Student: The target is the transcriptional regulator MraZ from a Deltaproteobacteria bacterium: MARGRFTHSMDDKGRVSIPAVLRTELQEQDERPPILTNLVDCPAVGLFSHDRWLEIEQRLANMSQMQPEISSLQRMLVSGAVEAPIDGQGRILIPPHLREHAGLERELTIAGVGRRIEIWDKARFDEELGAIRERGREVSTVAAELGL

The starting antibody Fv, numbered sequentially along each chain, is: VH: EVQLQESGPSLVKPSQTLSLTCSVTGDSVTSGFWSWIRKFPGNKLEYMGYIWGRGTTNYHPSLKSRISITRDTSKNQHYLQLSSVTTEDTATYYCANLLKFYWGEGTLVTVSA VL: DIVLTQSPATLSVTPGDSVSLSCRASQSVDNLLHWYQQKSHESPRLLIKYATTLESGIPSRFSGSGSGTDFTLSINSVETEDFGMYFCQQNFPDPFTFGGGTKLEIK

Co-folded model of the target and the binder:
Amino acid sequence: MARGRFTHSMDDKGRVSIPAVLRTELQEQDERPPILTNLVDCPAVGLFSHDRWLEIEQRLANMSQMQPEISSLQRMLVSGAVEAPIDGQGRILIPPHLREHAGLERELTIAGVGRRIEIWDKARFDEELGAIRERGREVSTVAAELGL
Amino acid sequence: EVQLQESGPSLVKPSQTLSLTCSVTGDSVTSGFWSWIRKFPGNKLEYMGYIWGRGTTNYHPSLKSRISITRDTSKNQHYLQLSSVTTEDTATYYCANLLKFYWGEGTLVTVSA
Amino acid sequence: DIVLTQSPATLSVTPGDSVSLSCRASQSVDNLLHWYQQKSHESPRLLIKYATTLESGIPSRFSGSGSGTDFTLSINSVETEDFGMYFCQQNFPDPFTFGGGTKLEIK
């Protein structure tokens, strides 16, 4: 399970370093690279192990194509997906269409959130955390149910 | 418990290749980040590189033309090769996992004619 | 490469003194900064991981603080067993790097 928040700058070519502590969740034995794509539930880029991504793709392919939600998810997630090989310096390249979708500028937050790694614009991530704190009741109710 | 142990020659001649073995017990070299570090006379530590994932390596740029880190998963070992050594490569060499905080005992390697 | 600058290079103290060792990173390393102690002829011993988390089995007189670029290792009431070298080390970004070390010595 991926955990933690990390800040790093994206370079002029769209490359960003992925912390080694998060890379353990992406690829241990598999020759196939991780997958980057747009997320639908937040303004971020998702980074998945190849096996995890294939599982998601398979589930989407098995669902009814007549449902508008499924077509929208396929259009957003699958058509935007790219292979993101990790180079010898631990970096990935984020293509322009993913940077534009998530509003990525220079300073990024790389967050491990259990089942995926999320790449956010840092300012936008900080705003999201502030908004979550302000929504307190909904989060507090779920937190109380988890014993938090 | 996890143990790492370095082995190899303690004396190497200039221009030769330094070859060291790290034997790992209690964890598998097939997962995680398996590193080499050296300590020079004067107590300076230098990260040399690691191997991870499907055999992907990361090397310190100053060593990249001379270093090779490999592993043998059937023996649960990983290896350092440093080519074209000089007396400046005299150091205590450690194998380590810097994410799980495992360290070997270290082995002194002297490069001299 | 991230440069980790440790200061002071040498710190002379009497047992019972409280001390602070500094590590400054040339760029943010978030909390991926670790502190080690190394005595003569021994392997580095982890004291503090992730800037602030005390390693199991390390005396509570050791503590770590800071994030980003400025980090401090504090020793409250130094004991004779604490003399030796102290290094900081970072795991983000690659390549990993070590600080130049601080020697903690008696007197």

Tutor: Every structure and outcome here is computed rather than measured, with each effect judged from a predicted interface.

Student: Heavy W52, in CDR-H2, rests against the target's R23, Q27 and I86. Does W52→L reduce the binder's predicted affinity?

Tutor: Yes, it is predicted to reduce it sharply, so the starting design remains the running best. The mutant has no reliable placement on the target. Leucine is hydrophobic too, but it probably cannot span three residues as the broad tryptophan ring does.

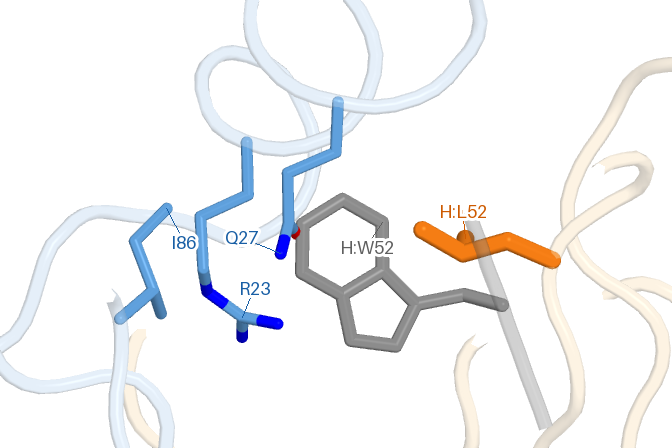
Heavy W52→L beside the target's R23, Q27 and I86, with the old side chain gray, the new one orange and target residues blue. Only one of the repeated predictions is pictured each time, with dashes for its possible hydrogen bonds; the discussion ignores those that don't recur across predictions.

Student: Light P93, in CDR-L3, lies against the target's H8. Would P93→Y make the binder better?

Tutor: Probably not; it looks far worse, and we keep proline. With no dependable model of the complex, I can only infer why. Proline restricts the backbone and may hold this loop in shape, while tyrosine removes that restraint and adds considerable bulk.

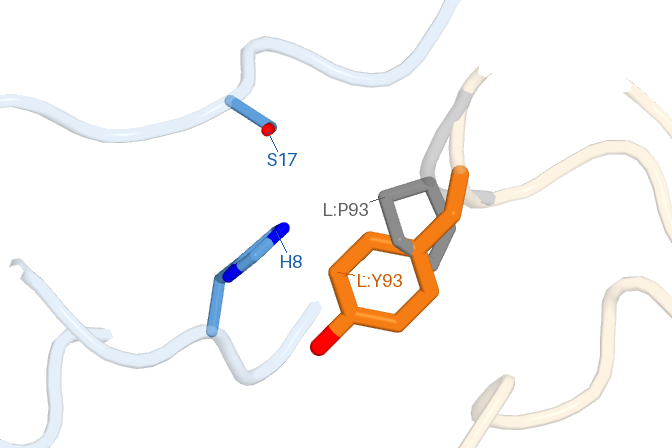
Light P93→Y near the target's H8 and S17.

Student: Next door, light D94 forms a salt bridge with the target's R23. Is the D94→T mutant predicted to bind more strongly?

Tutor: No, it appears to bind much more weakly, and its position on the target becomes uncertain. Threonine is similar in size and can form hydrogen bonds, but it has no negative charge to pair with arginine. That is the likely problem, and aspartate stays.

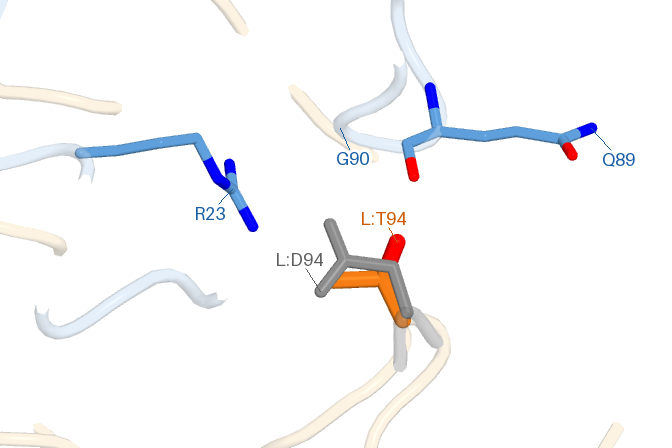
Light D94→T, overlaid on the earlier design's pose, with the target's R23, Q89 and G90.

Student: Does replacing that same salt-bridging aspartate with a ring, light D94→Y, reduce the predicted affinity?

Tutor: Yes, greatly, again without a trustworthy bound structure. Tyrosine can stack against arginine in principle, but there is no sign that it compensates here. A small neutral residue and a large one both fare badly, which suggests that the charge matters. The running best is still the starting design.

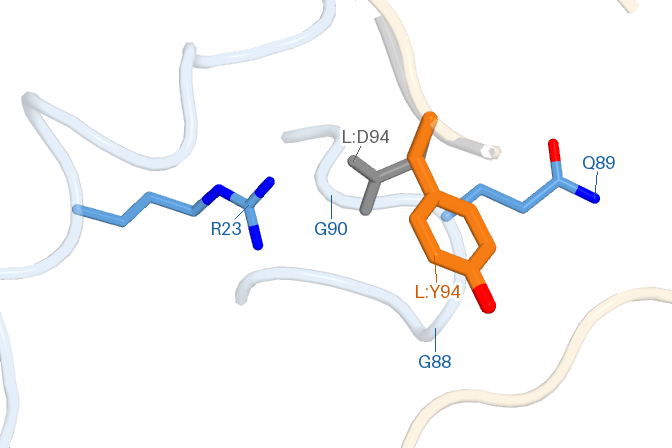
Light D94→Y, overlaid on the earlier design's pose, with the target's R23, G88, Q89 and G90.

Student: Heavy R54, in CDR-H2, lies along the target's D30 and E31. Would R54→N make the binder better?

Tutor: Probably, yes, and this mutant becomes the running best. Heavy N54 makes a hydrogen bond to the backbone of the target's Q27. Heavy W52 also gains contact with the target's E28, while light L32 loses the target's V21. Arginine might seem ideal beside two acidic residues, but it was modelled as touching them without a salt bridge. A short amide that bonds to the backbone apparently suits this loop better.

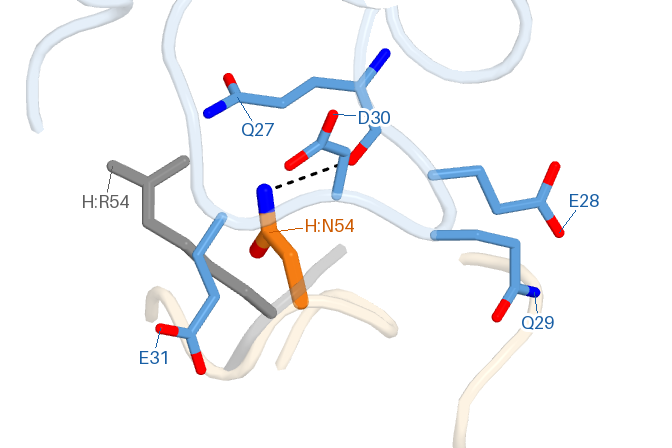
Heavy R54→N with the target's Q27, E28, Q29, D30 and E31.

Student: Light D30, in CDR-L1, touches the target's F6 and hydrogen-bonds to the backbone of its T7. Is the D30→S mutant predicted to bind more strongly?

Tutor: Yes, it appears to, so the running best now carries both heavy N54 and light S30. Serine keeps the same contacts, which therefore do not explain the gain. One possibility is that a neutral group is easier to draw out of water and place beside a phenyl ring than a charged one.

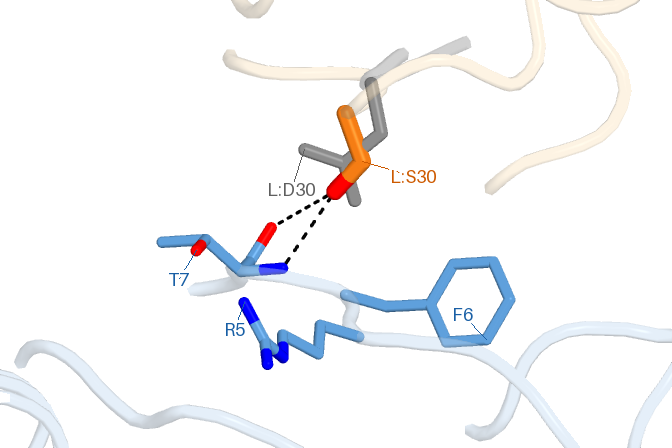
Light D30→S with the target's R5, F6 and T7.

Student: Heavy Y50, in CDR-H2, hydrogen-bonds to the target's R23. Does Y50→Q reduce the predicted affinity?

Tutor: Yes, it reduces it, so tyrosine stays. Glutamine only grazes that arginine. Heavy F33 and W52 pick up contact with the target's T24, and W52 with its A20, but heavy L99 loses A20 and heavy T30 loses its backbone hydrogen bond with the target's Q29. The rigid tyrosine probably holds its hydroxyl at a distance that the shorter, more flexible glutamine struggles to match.

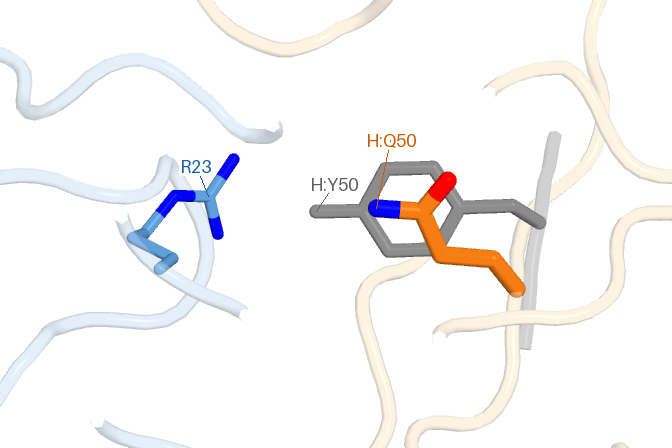
Heavy Y50→Q with the target's R23.

Student: Light N91, in CDR-L3, makes only glancing contact with the target's A20. Would N91→S make the binder better?

Tutor: Probably not; it looks worse, and the running best is unchanged. Serine is just as marginal a contact. Farther away, heavy N54 trades its hydrogen bond with the target's Q27 for contact with E31, and heavy F33 gains the target's T24. Nothing at the mutated site explains the decline, though asparagine may help support the binder's own loops.

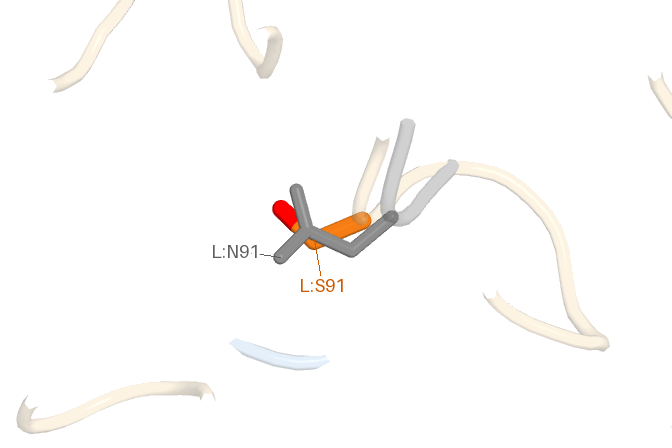
Light N91→S, with no target residue near enough to be drawn.

Student: Heavy L99, in CDR-H3, sits against the target's A20 and V21. Is the L99→M mutant predicted to bind more strongly?

Tutor: No, it appears to bind more weakly, so we keep leucine. Methionine reaches both residues, but the hydrogen bond from heavy N54 to the target's Q27 disappears. The local contacts offer no clear reason. Perhaps branched leucine fits this small hydrophobic patch of helix more snugly than a flexible, unbranched chain.

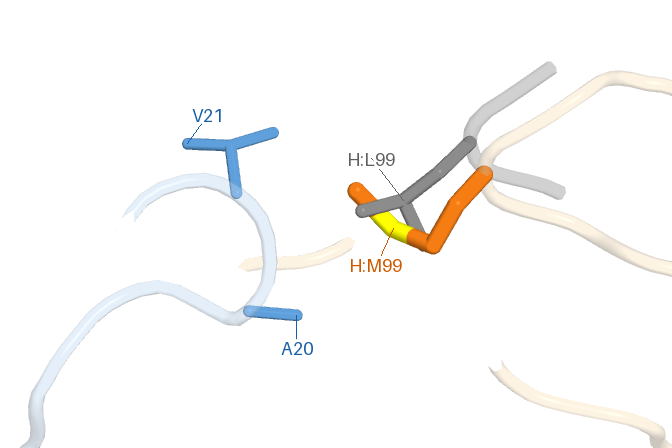
Heavy L99→M with the target's A20 and V21.

Student: Light L32, in CDR-L1, contacts the target's F6. Does L32→W reduce the predicted affinity?

Tutor: Yes, by a wide margin, and it is not carried forward. The prediction no longer settles on a convincing complex. Two aromatic rings can pair well, but only if there is room, and tryptophan is probably too large for the space leucine occupies.

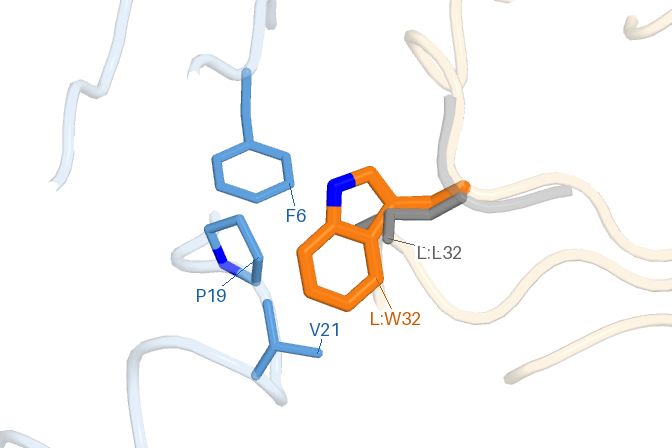
Light L32→W, overlaid on the earlier design's pose, with the target's F6, P19 and V21.

Student: In the running best, light F92 of CDR-L3 touches the target's F6, H8, S17, I18 and P19. Would F92→L make the binder better?

Tutor: Probably not; it looks worse, and phenylalanine stays. Of those partners, leucine retains only H8. Light L32 picks up the target's P19, while heavy N54 loses its bond to the target's Q27. The flat ring seems to cover a stretch of strand and loop that leucine cannot, so being hydrophobic is probably not enough here.

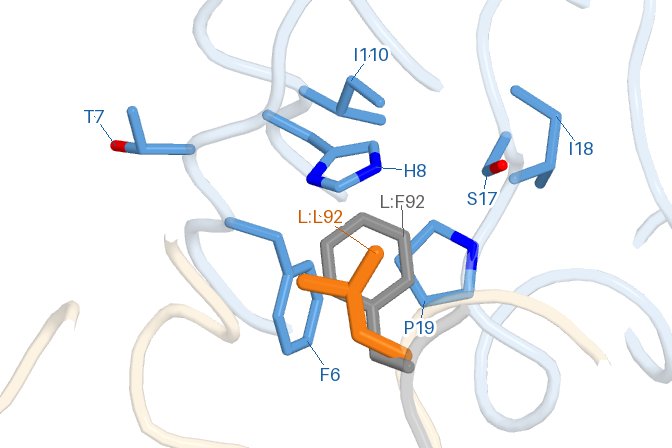
Light F92→L with the target's F6, T7, H8, S17, I18, P19 and I110.

Student: Heavy F33, in CDR-H1, rests on the target's A20 in the running best. Is the F33→I mutant predicted to bind more strongly?

Tutor: No, it appears to bind more weakly, so the running best stands. Isoleucine makes no consistent contact with the target. Heavy W52 gains contact with the target's A20 and T24 and a hydrogen bond to its Q27, but heavy T30 loses its backbone bond with the target's Q29. Isoleucine probably falls short of the helix, and the new contacts nearby do not appear to make up for it.

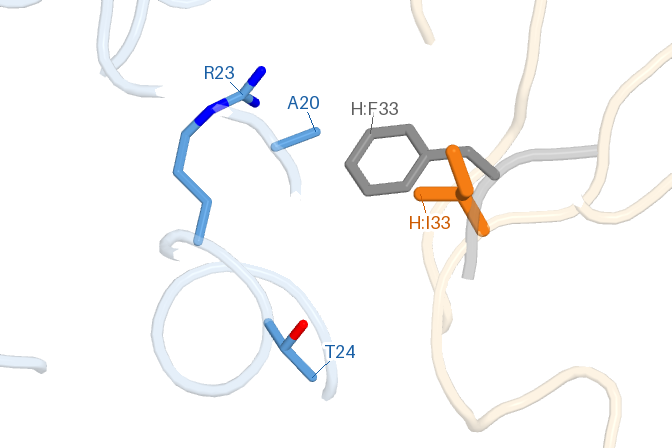
Heavy F33→I with the target's A20, R23 and T24.

Student: Heavy G53, in CDR-H2, just brushes the target's E28. Does G53→A reduce the predicted affinity?

Tutor: No, it leaves it about as is, and the running best keeps glycine. Alanine does make fuller contact with that glutamate. There seems to be room for a methyl group, but setting one against a charged residue probably offers little.

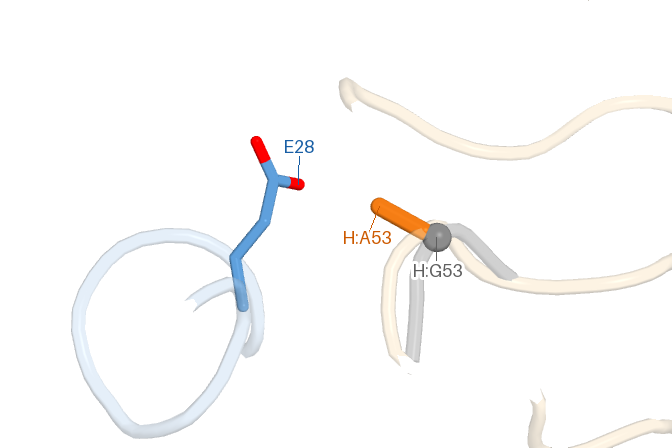
Heavy G53→A with the target's E28.

Student: Light S30 touches the target's F6 and hydrogen-bonds to the backbone of its T7. Would S30→N make the binder better?

Tutor: Probably, yes, and it becomes the running best. Asparagine keeps both contacts and adds a hydrogen bond to the T7 side chain. Elsewhere, heavy N54 gains a backbone-to-backbone hydrogen bond with the target's E28. Asparagine has roughly the shape of the original aspartate, but it is neutral and can both donate and accept hydrogen bonds. That fits the predicted order: losing the charge may help serine, and the extra bond may help asparagine further.

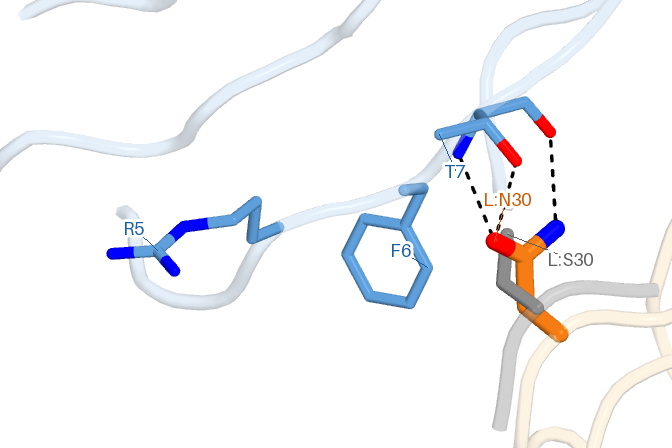
Light S30→N with the target's R5, F6 and T7.

Student: Which design is best overall?

Tutor: The one carrying heavy R54→N and light D30→N, the latter reached by way of serine. It is predicted to be far better than the start, with a confidently modelled interface.

Its sequence is: VH: EVQLQESGPSLVKPSQTLSLTCSVTGDSVTSGFWSWIRKFPGNKLEYMGYIWGNGTTNYHPSLKSRISITRDTSKNQHYLQLSSVTTEDTATYYCANLLKFYWGEGTLVTVSA VL: DIVLTQSPATLSVTPGDSVSLSCRASQSVNNLLHWYQQKSHESPRLLIKYATTLESGIPSRFSGSGSGTDFTLSINSVETEDFGMYFCQQNFPDPFTFGGGTKLEIK

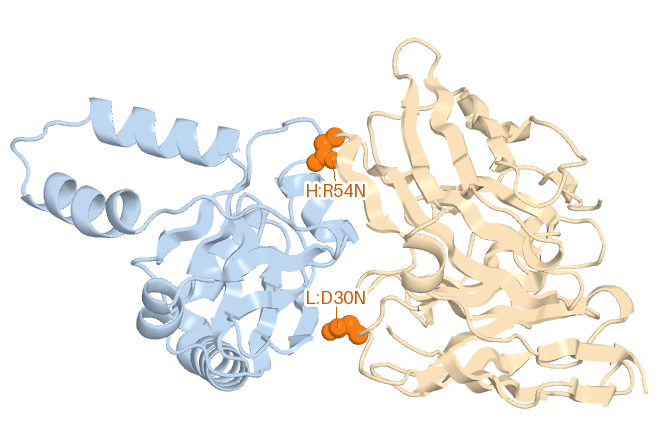
The whole final complex, with the target pale blue, the binder pale orange and the side chains that differ from the start as orange spheres.

Student: So what does this target want from a binder?

Tutor: The predictions favor surrounding the target's R23 with a negative charge at light 94, a tyrosine hydroxyl at heavy 50 and a broad tryptophan ring at heavy 52. On the helix at the target's A20 and V21, they favor heavy F33 and L99. Across the target's F6, H8 and S17 to P19, they favor light L32, F92 and P93. Light N91 is also preferred to serine, despite making little contact.

Where the target offers backbone to bond with, at T7 and around Q27 and E28, the predictions favor short neutral amides: asparagine at light 30 and heavy 54. Heavy 53 tolerates either glycine or alanine.

They argue against removing the charge at light 94, replacing the contacting aromatic rings with smaller side chains, putting bulky rings at light 32 or 93, and assuming that a similar hydrophobic residue, such as methionine at heavy 99, will fit equally well.